# Tuning a minibinder against Sm D2

The target is small nuclear ribonucleoprotein Sm D2.

Target sequence: MSLLNKPKSEMTPEELQKREKEEFNMGPLSVLTQSVKNNTQVLINCRNNKKLLGRVKAFDRHCNMVLENVKEMWTEVPKSGKGKKKSKPVNKDRYISKMFLRGDSVIVVLRNPLIAGK

Starting binder sequence: SARRARALMLLATLLEFLKFYIEMAEIARSGAQLEEFMEERRNIAARGEELMKDVDDQELIREFRDALEEFDRAVRAKQ

Backbone model:
Amino acid sequence: MSLLNKPKSEMTPEELQKREKEEFNMGPLSVLTQSVKNNTQVLINCRNNKKLLGRVKAFDRHCNMVLENVKEMWTEVPKSGKGKKKSKPVNKDRYISKMFLRGDSVIVVLRNPLIAGK
Amino acid sequence: SARRARALMLLATLLEFLKFYIEMAEIARSGAQLEEFMEERRNIAARGEELMKDVDDQELIREFRDALEEFDRAVRAKQ
């Protein structure tokens, strides 16, 4: 059982220390730590159906983050206005030199493996 | 084995990056953008071939190779 799913108020000092190690070693936090340390690109899937490819400048334990040199990509289904509702999705993108991303928008963070070995 | 599990995870991750670059190639507006994406595709392919030596998921391998072909089709359509 992961201590990350347990309230801190129910933890002993030893459990709190283990929780901190789990936070460092699990999911987005470890990926974000390595991205900042190695200046590694990350690919982020967001809850608003957008994908972000960029570099993590800073982050916190809630996955709030500052990203730089972001390529944002999403798809839109064109509105036909007629009885045909099945249009092919169209890819859209934009460049964002610097942005703040709320952690509650993040579904998954993937670190670019091409630079990961360091 | 831990080595095989890591290779599987890394190859799956590369596939997600490759899918991103396929979508970007489809909408690329300049030769400079397209050249950037082609370089990323080459690097992804090289790393993927190394990882495949340790991957026993044949469906993932097929998906990765299909995605490489899909990228190349997207580039040809822009040229």

All structures and binding outcomes here are a computer model's predictions, not measurements.

## The binder's first helix and the target's strands

The first mutant carries the binder swap M24V, and predicted binding is much weaker. M24, in the first helix, rests against target M73 and D93, whereas with valine the model cannot place the binder reliably. A short, branched side chain probably lacks methionine's reach, and it also suits a helix less well.

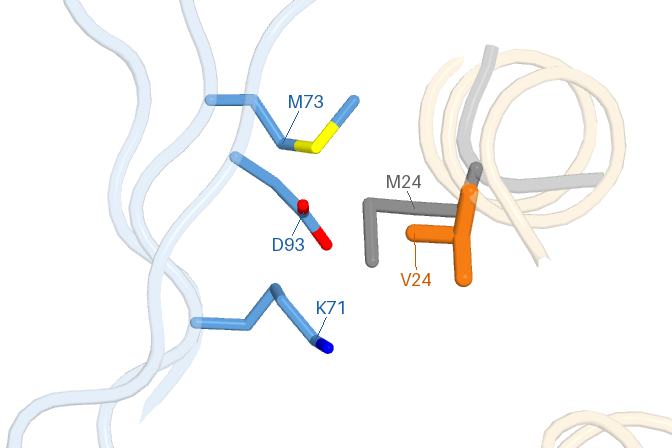
M24V beside target K71, M73 and D93, with the old side chain gray, the new one orange and target residues blue. Only one of the repeated predictions is pictured each time, with dashes for its possible hydrogen bonds; the text goes by what most predictions agree on, which may be fewer bonds.

E23D is expected to enhance affinity. Both side chains lie against target M73 and N91, and a backbone hydrogen bond to N91 is absent from this mutant's model. Aspartate keeps the charge on a shorter arm, but the contacts do not explain the gain. E23D joins the parent sequence, the best design so far, from which each new mutant is made.

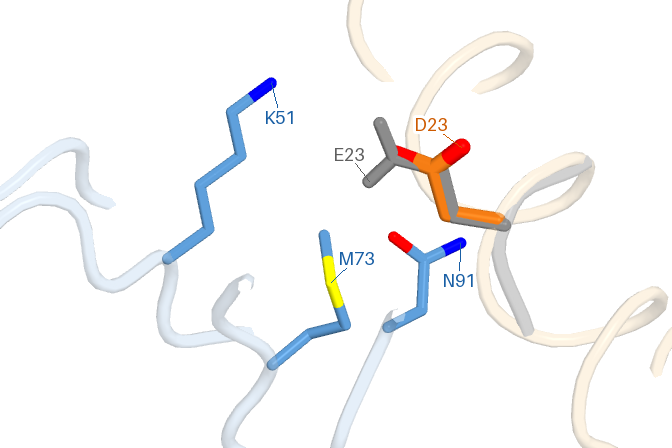
E23D near target K51, M73 and N91.

With F20W+Y21L, predicted affinity is far lower. Binder F20 sits among target L43, K51, L53 and M73, and its neighbor Y21 also meets L53. The mutant has no dependable bound arrangement. Tryptophan may crowd this largely nonpolar patch, or leucine may cover it poorly, but the two effects cannot be separated.

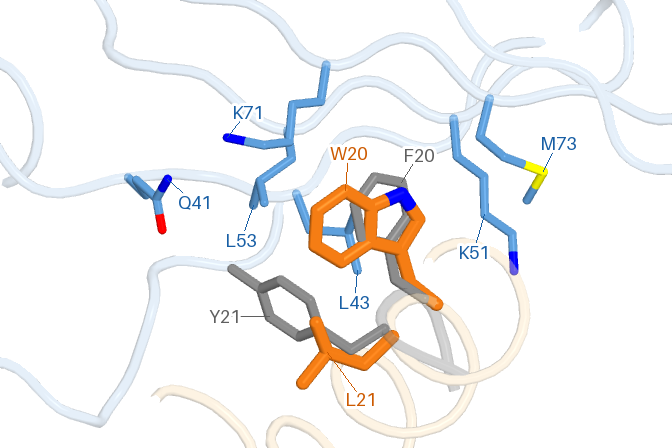
F20W+Y21L overlaid on the parent's pose, with target L43, K51, L53 and M73.

R6F+F17Y is predicted to be strongly deleterious. Binder R6 makes no lasting contact, while F17 is surrounded by target L43, L53 and L110 through P113. The mutant's placement is uncertain. Burying a tyrosine hydroxyl there could be costly, although R6F may contribute too.

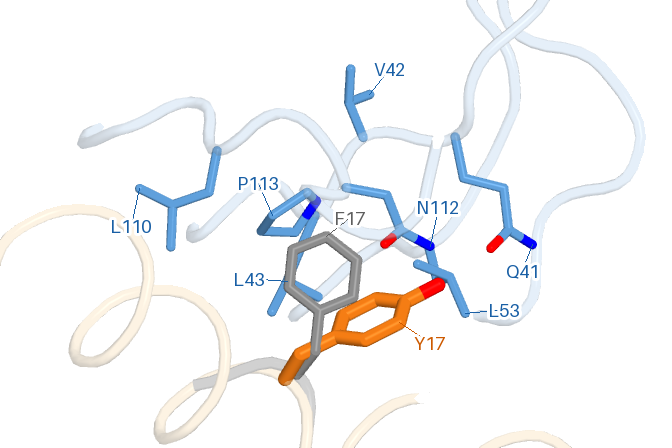
F17Y overlaid on the parent's pose, among target L43, L53, L110 and P113.

## The binder's second helix and target L114

For N43K+R47Y, predicted binding is improved. In the second helix, N43 only grazes target L114, whereas K43 leans on it. Y47 keeps arginine's contact with target L114 and adds P113. Lysine's long aliphatic stem and tyrosine's ring plausibly cover these nonpolar residues better, though neither swap is tested alone here. Both enter the parent sequence.

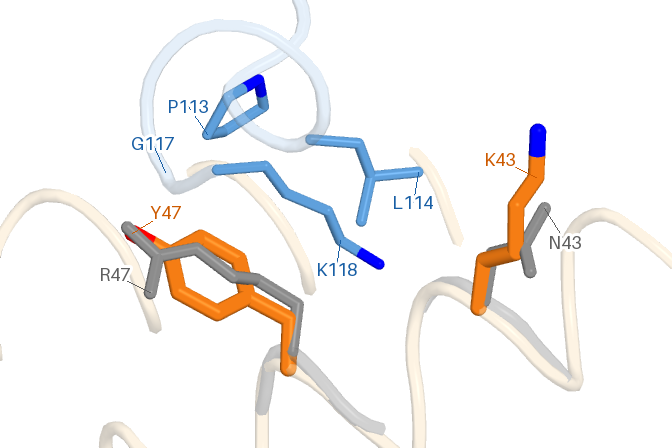
N43K+R47Y with target P113, L114, G117 and K118.

## Along the first helix and its adjoining loop

Predicted binding is greatly reduced by M24E+R29N. In the parent sequence, M24 touches target M73 and D93, and loop residue R29 forms a salt bridge with the same aspartate. The model finds no convincing complex for the mutant. Placing a negative charge near target D93 while removing its positive partner is a likely cause.

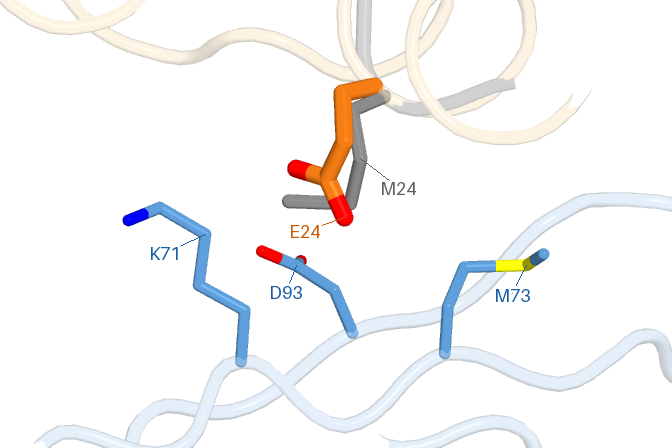
M24E overlaid on the parent's pose, near target K71, M73 and D93.

T13W+F17L is expected to reduce affinity sharply. Binder T13 rests on target P113, at the edge of the broad patch that F17 covers, and the mutant no longer docks reliably. Leucine may underfill the ring's space, and tryptophan may be too bulky at position 13.

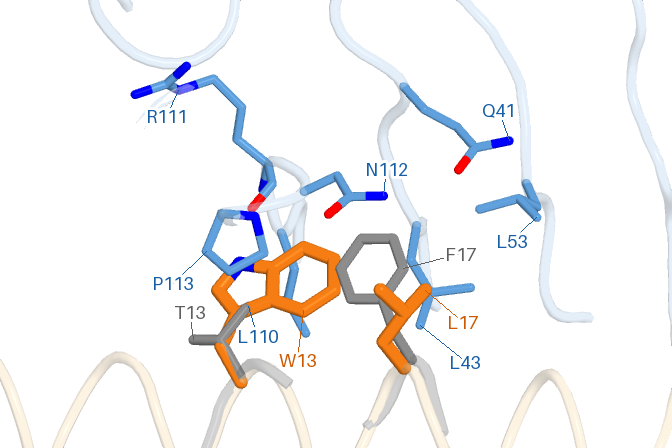
T13W+F17L overlaid on the parent's pose, with target L43, L53, L110 and P113.

The mutant F20W+E26D has much lower predicted affinity. It alters both the ring lying against target L43, K51, L53 and M73 and the glutamate that hydrogen bonds to target N91. No trustworthy pose emerges. Both mutants containing F20W fare badly, which casts suspicion on the larger ring, but each carries a second swap.

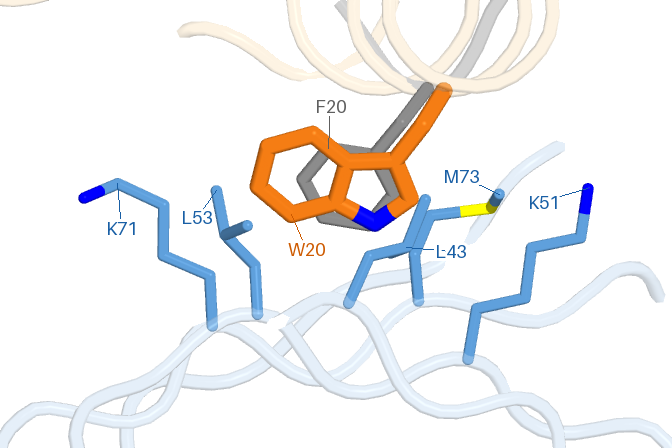
F20W overlaid on the parent's pose, among target L43, K51, L53 and M73.

With F20M, predicted binding is weaker. Methionine reaches the same four target residues as phenylalanine, but nearby contacts rearrange. Binder M24 trades target D93 for L53, binder I27 trades target K92 for M73, and binder E36 loses its salt bridge with target K71. A flat, rigid ring may seat the helix better than a flexible chain does, so F20 stays.

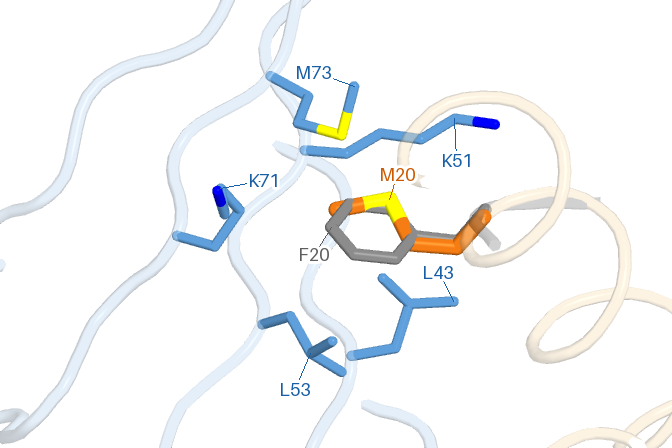
F20M among target L43, K51, L53, K71 and M73.

## The second helix beside target K71

F37I is predicted to be deleterious. Binder F37 just brushes target K71, and isoleucine makes no consistent target contact. The mutant also loses M24's contact with target D93 and E36's salt bridge to target K71. The ring may therefore act indirectly, by supporting its neighbors.

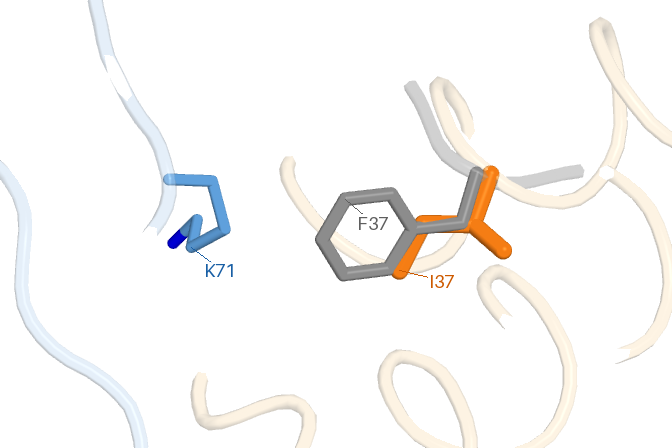
F37I beside target K71.

For F37Y, predicted affinity is higher. Tyrosine touches target K71 as lightly as phenylalanine does, so the contacts offer no clear reason. It keeps the ring and adds a hydroxyl, which might suit the polar rim of an interface. F37Y is carried into the parent sequence.

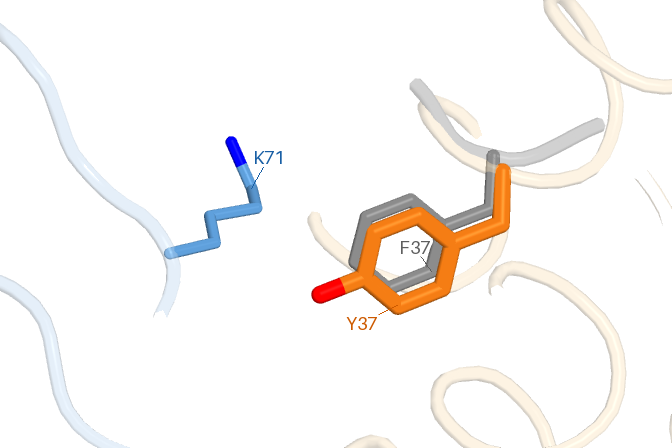
F37Y beside target K71.

## Both helices around target P113 and L114

Y47K leaves predicted binding essentially unchanged. Lysine still meets target L114 but not P113. Binder F17 also loses target P113, and binder K43 loses target L114. These losses appear to cost little, suggesting that position 47 does not need a ring. The parent sequence keeps Y47.

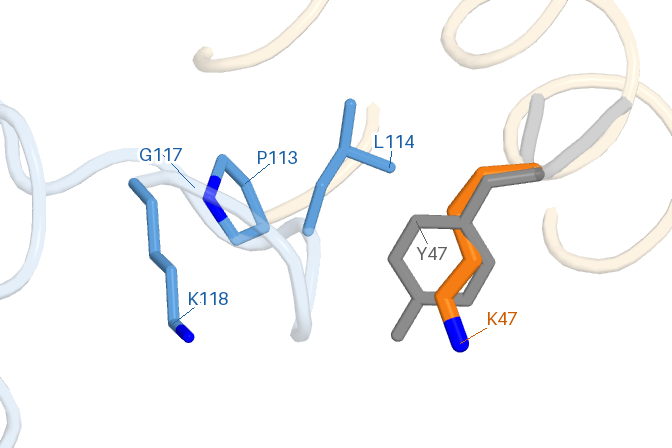
Y47K with target P113, L114, G117 and K118.

F17W is expected to reduce affinity. Tryptophan retains all of phenylalanine's partners, which now include target V42, and adds target Q41 and a hydrogen bond to the backbone of target R111. Binder T13 also gains target L110. These extra contacts do not explain the decline, though the larger ring may fit with some strain. Touching more residues need not mean a better fit, and F17 stays.

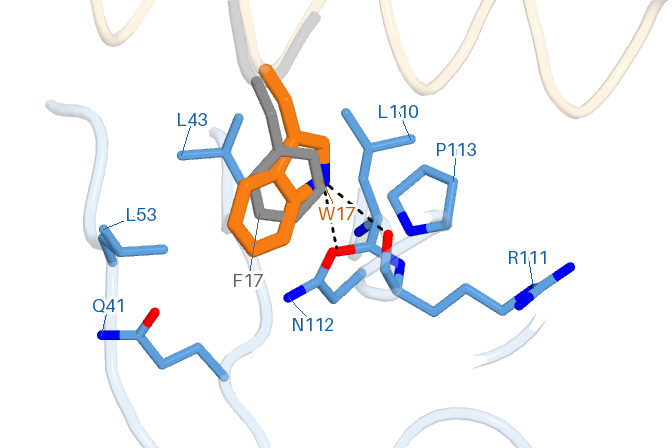
F17W among target Q41, L43, L53, L110, R111 and P113.

K43Q is predicted to be neutral. Glutamine lies against target L114 as lysine does, which suggests that reach matters more here than positive charge. The parent sequence retains K43.

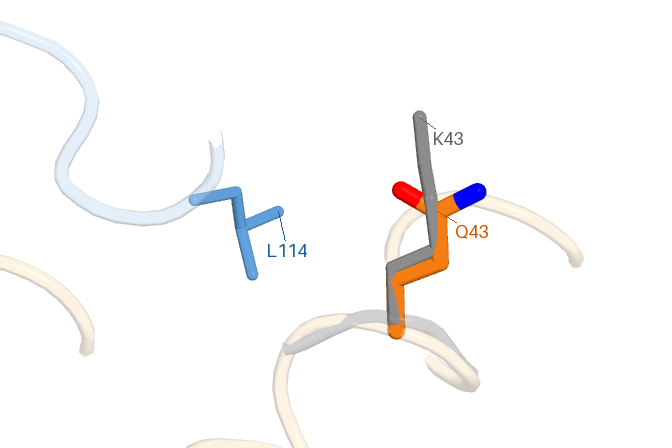
K43Q beside target L114.

Predicted binding is reduced with Y37R+I44V. Arginine gives up the light touch on target K71, while binder position 44 stays at the fringe of target L114. The first helix gains some contacts, including a hydrogen bond from Y21 to target N112. However, L10 leaves target P113, Y21 leaves target L53, and D23 loses the backbone hydrogen bond to target N91 seen in the current parent. Losing the ring at 37 would fit the F37I result, but I44V may share responsibility.

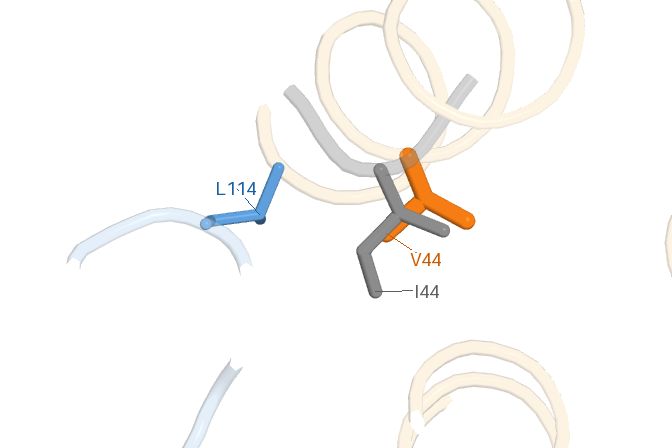
I44V beside target L114.

Y47R restores the starting residue, and predicted affinity is about the same. Arginine keeps target L114 but not P113, and binder F17 loses target V42. This hints that the earlier gain from N43K+R47Y did not rest mainly on tyrosine, although the background now includes F37Y. The parent sequence is unchanged.

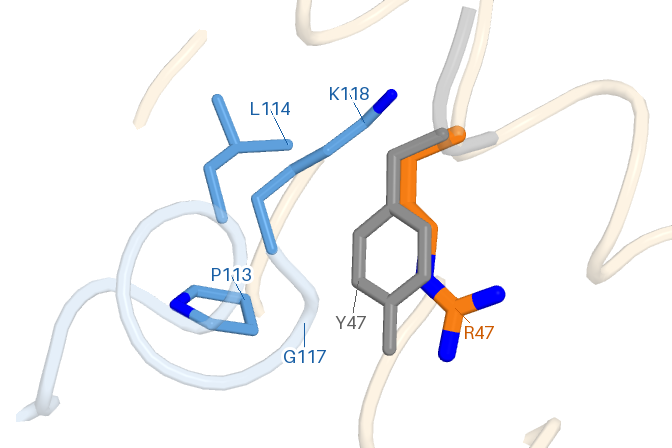
Y47R with target P113, L114, G117 and K118.

With L14F+F17L, predicted binding is far weaker. Binder F14 keeps leucine's contacts with target P113 and L114, but L17 reaches only target N112. The binder shifts, and both T13 and Y47 come away from target P113. Losing the ring's broad nonpolar coverage is a plausible cause, consistent with T13W+F17L, though neither mutant isolates it.

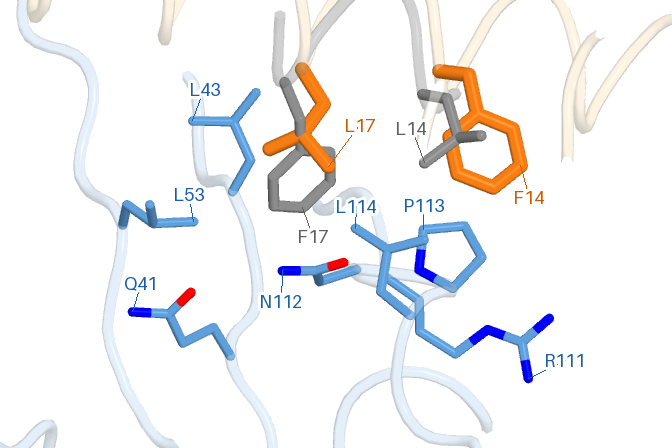
L14F+F17L with target L43, L53, N112, P113 and L114.

## The whole interface

The best design combines E23D+F37Y+N43K+R47Y. Its predicted binding is much stronger than that of the starting binder, and its interface is modelled with confidence.

Final binder sequence: SARRARALMLLATLLEFLKFYIDMAEIARSGAQLEEYMEERRKIAAYGEELMKDVDDQELIREFRDALEEFDRAVRAKQ

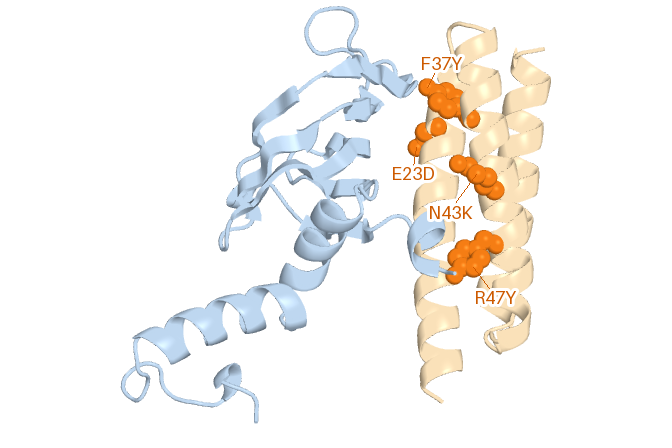
The final complex, with the target pale blue, the binder pale orange and side chains that differ from the start as orange spheres.

The predictions favor a binder whose first helix presents phenylalanines at 17 and 20 to the nonpolar surface around target L43 and L53, with methionine at 24 reaching target M73. Binder L10, T13 and L14 cover target P113. Polar residues border this core: aspartate is preferred to glutamate at 23, and the best model has E26 hydrogen bonded to target N91, R29 paired with target D93 and E36 paired with target K71.

On the second helix, the predictions favor an aromatic ring at 37, with tyrosine the best tried, and a long side chain such as lysine or glutamine at 43 against target L114. Position 47 accepts tyrosine, lysine or arginine about equally. The swaps to avoid are tryptophan at 17, methionine at 20, valine at 24 and isoleucine at 37, each predicted to be deleterious alone. Every paired swap involving 17, 20 or 24 also sharply lowers predicted affinity, so those three residues are best kept as they are.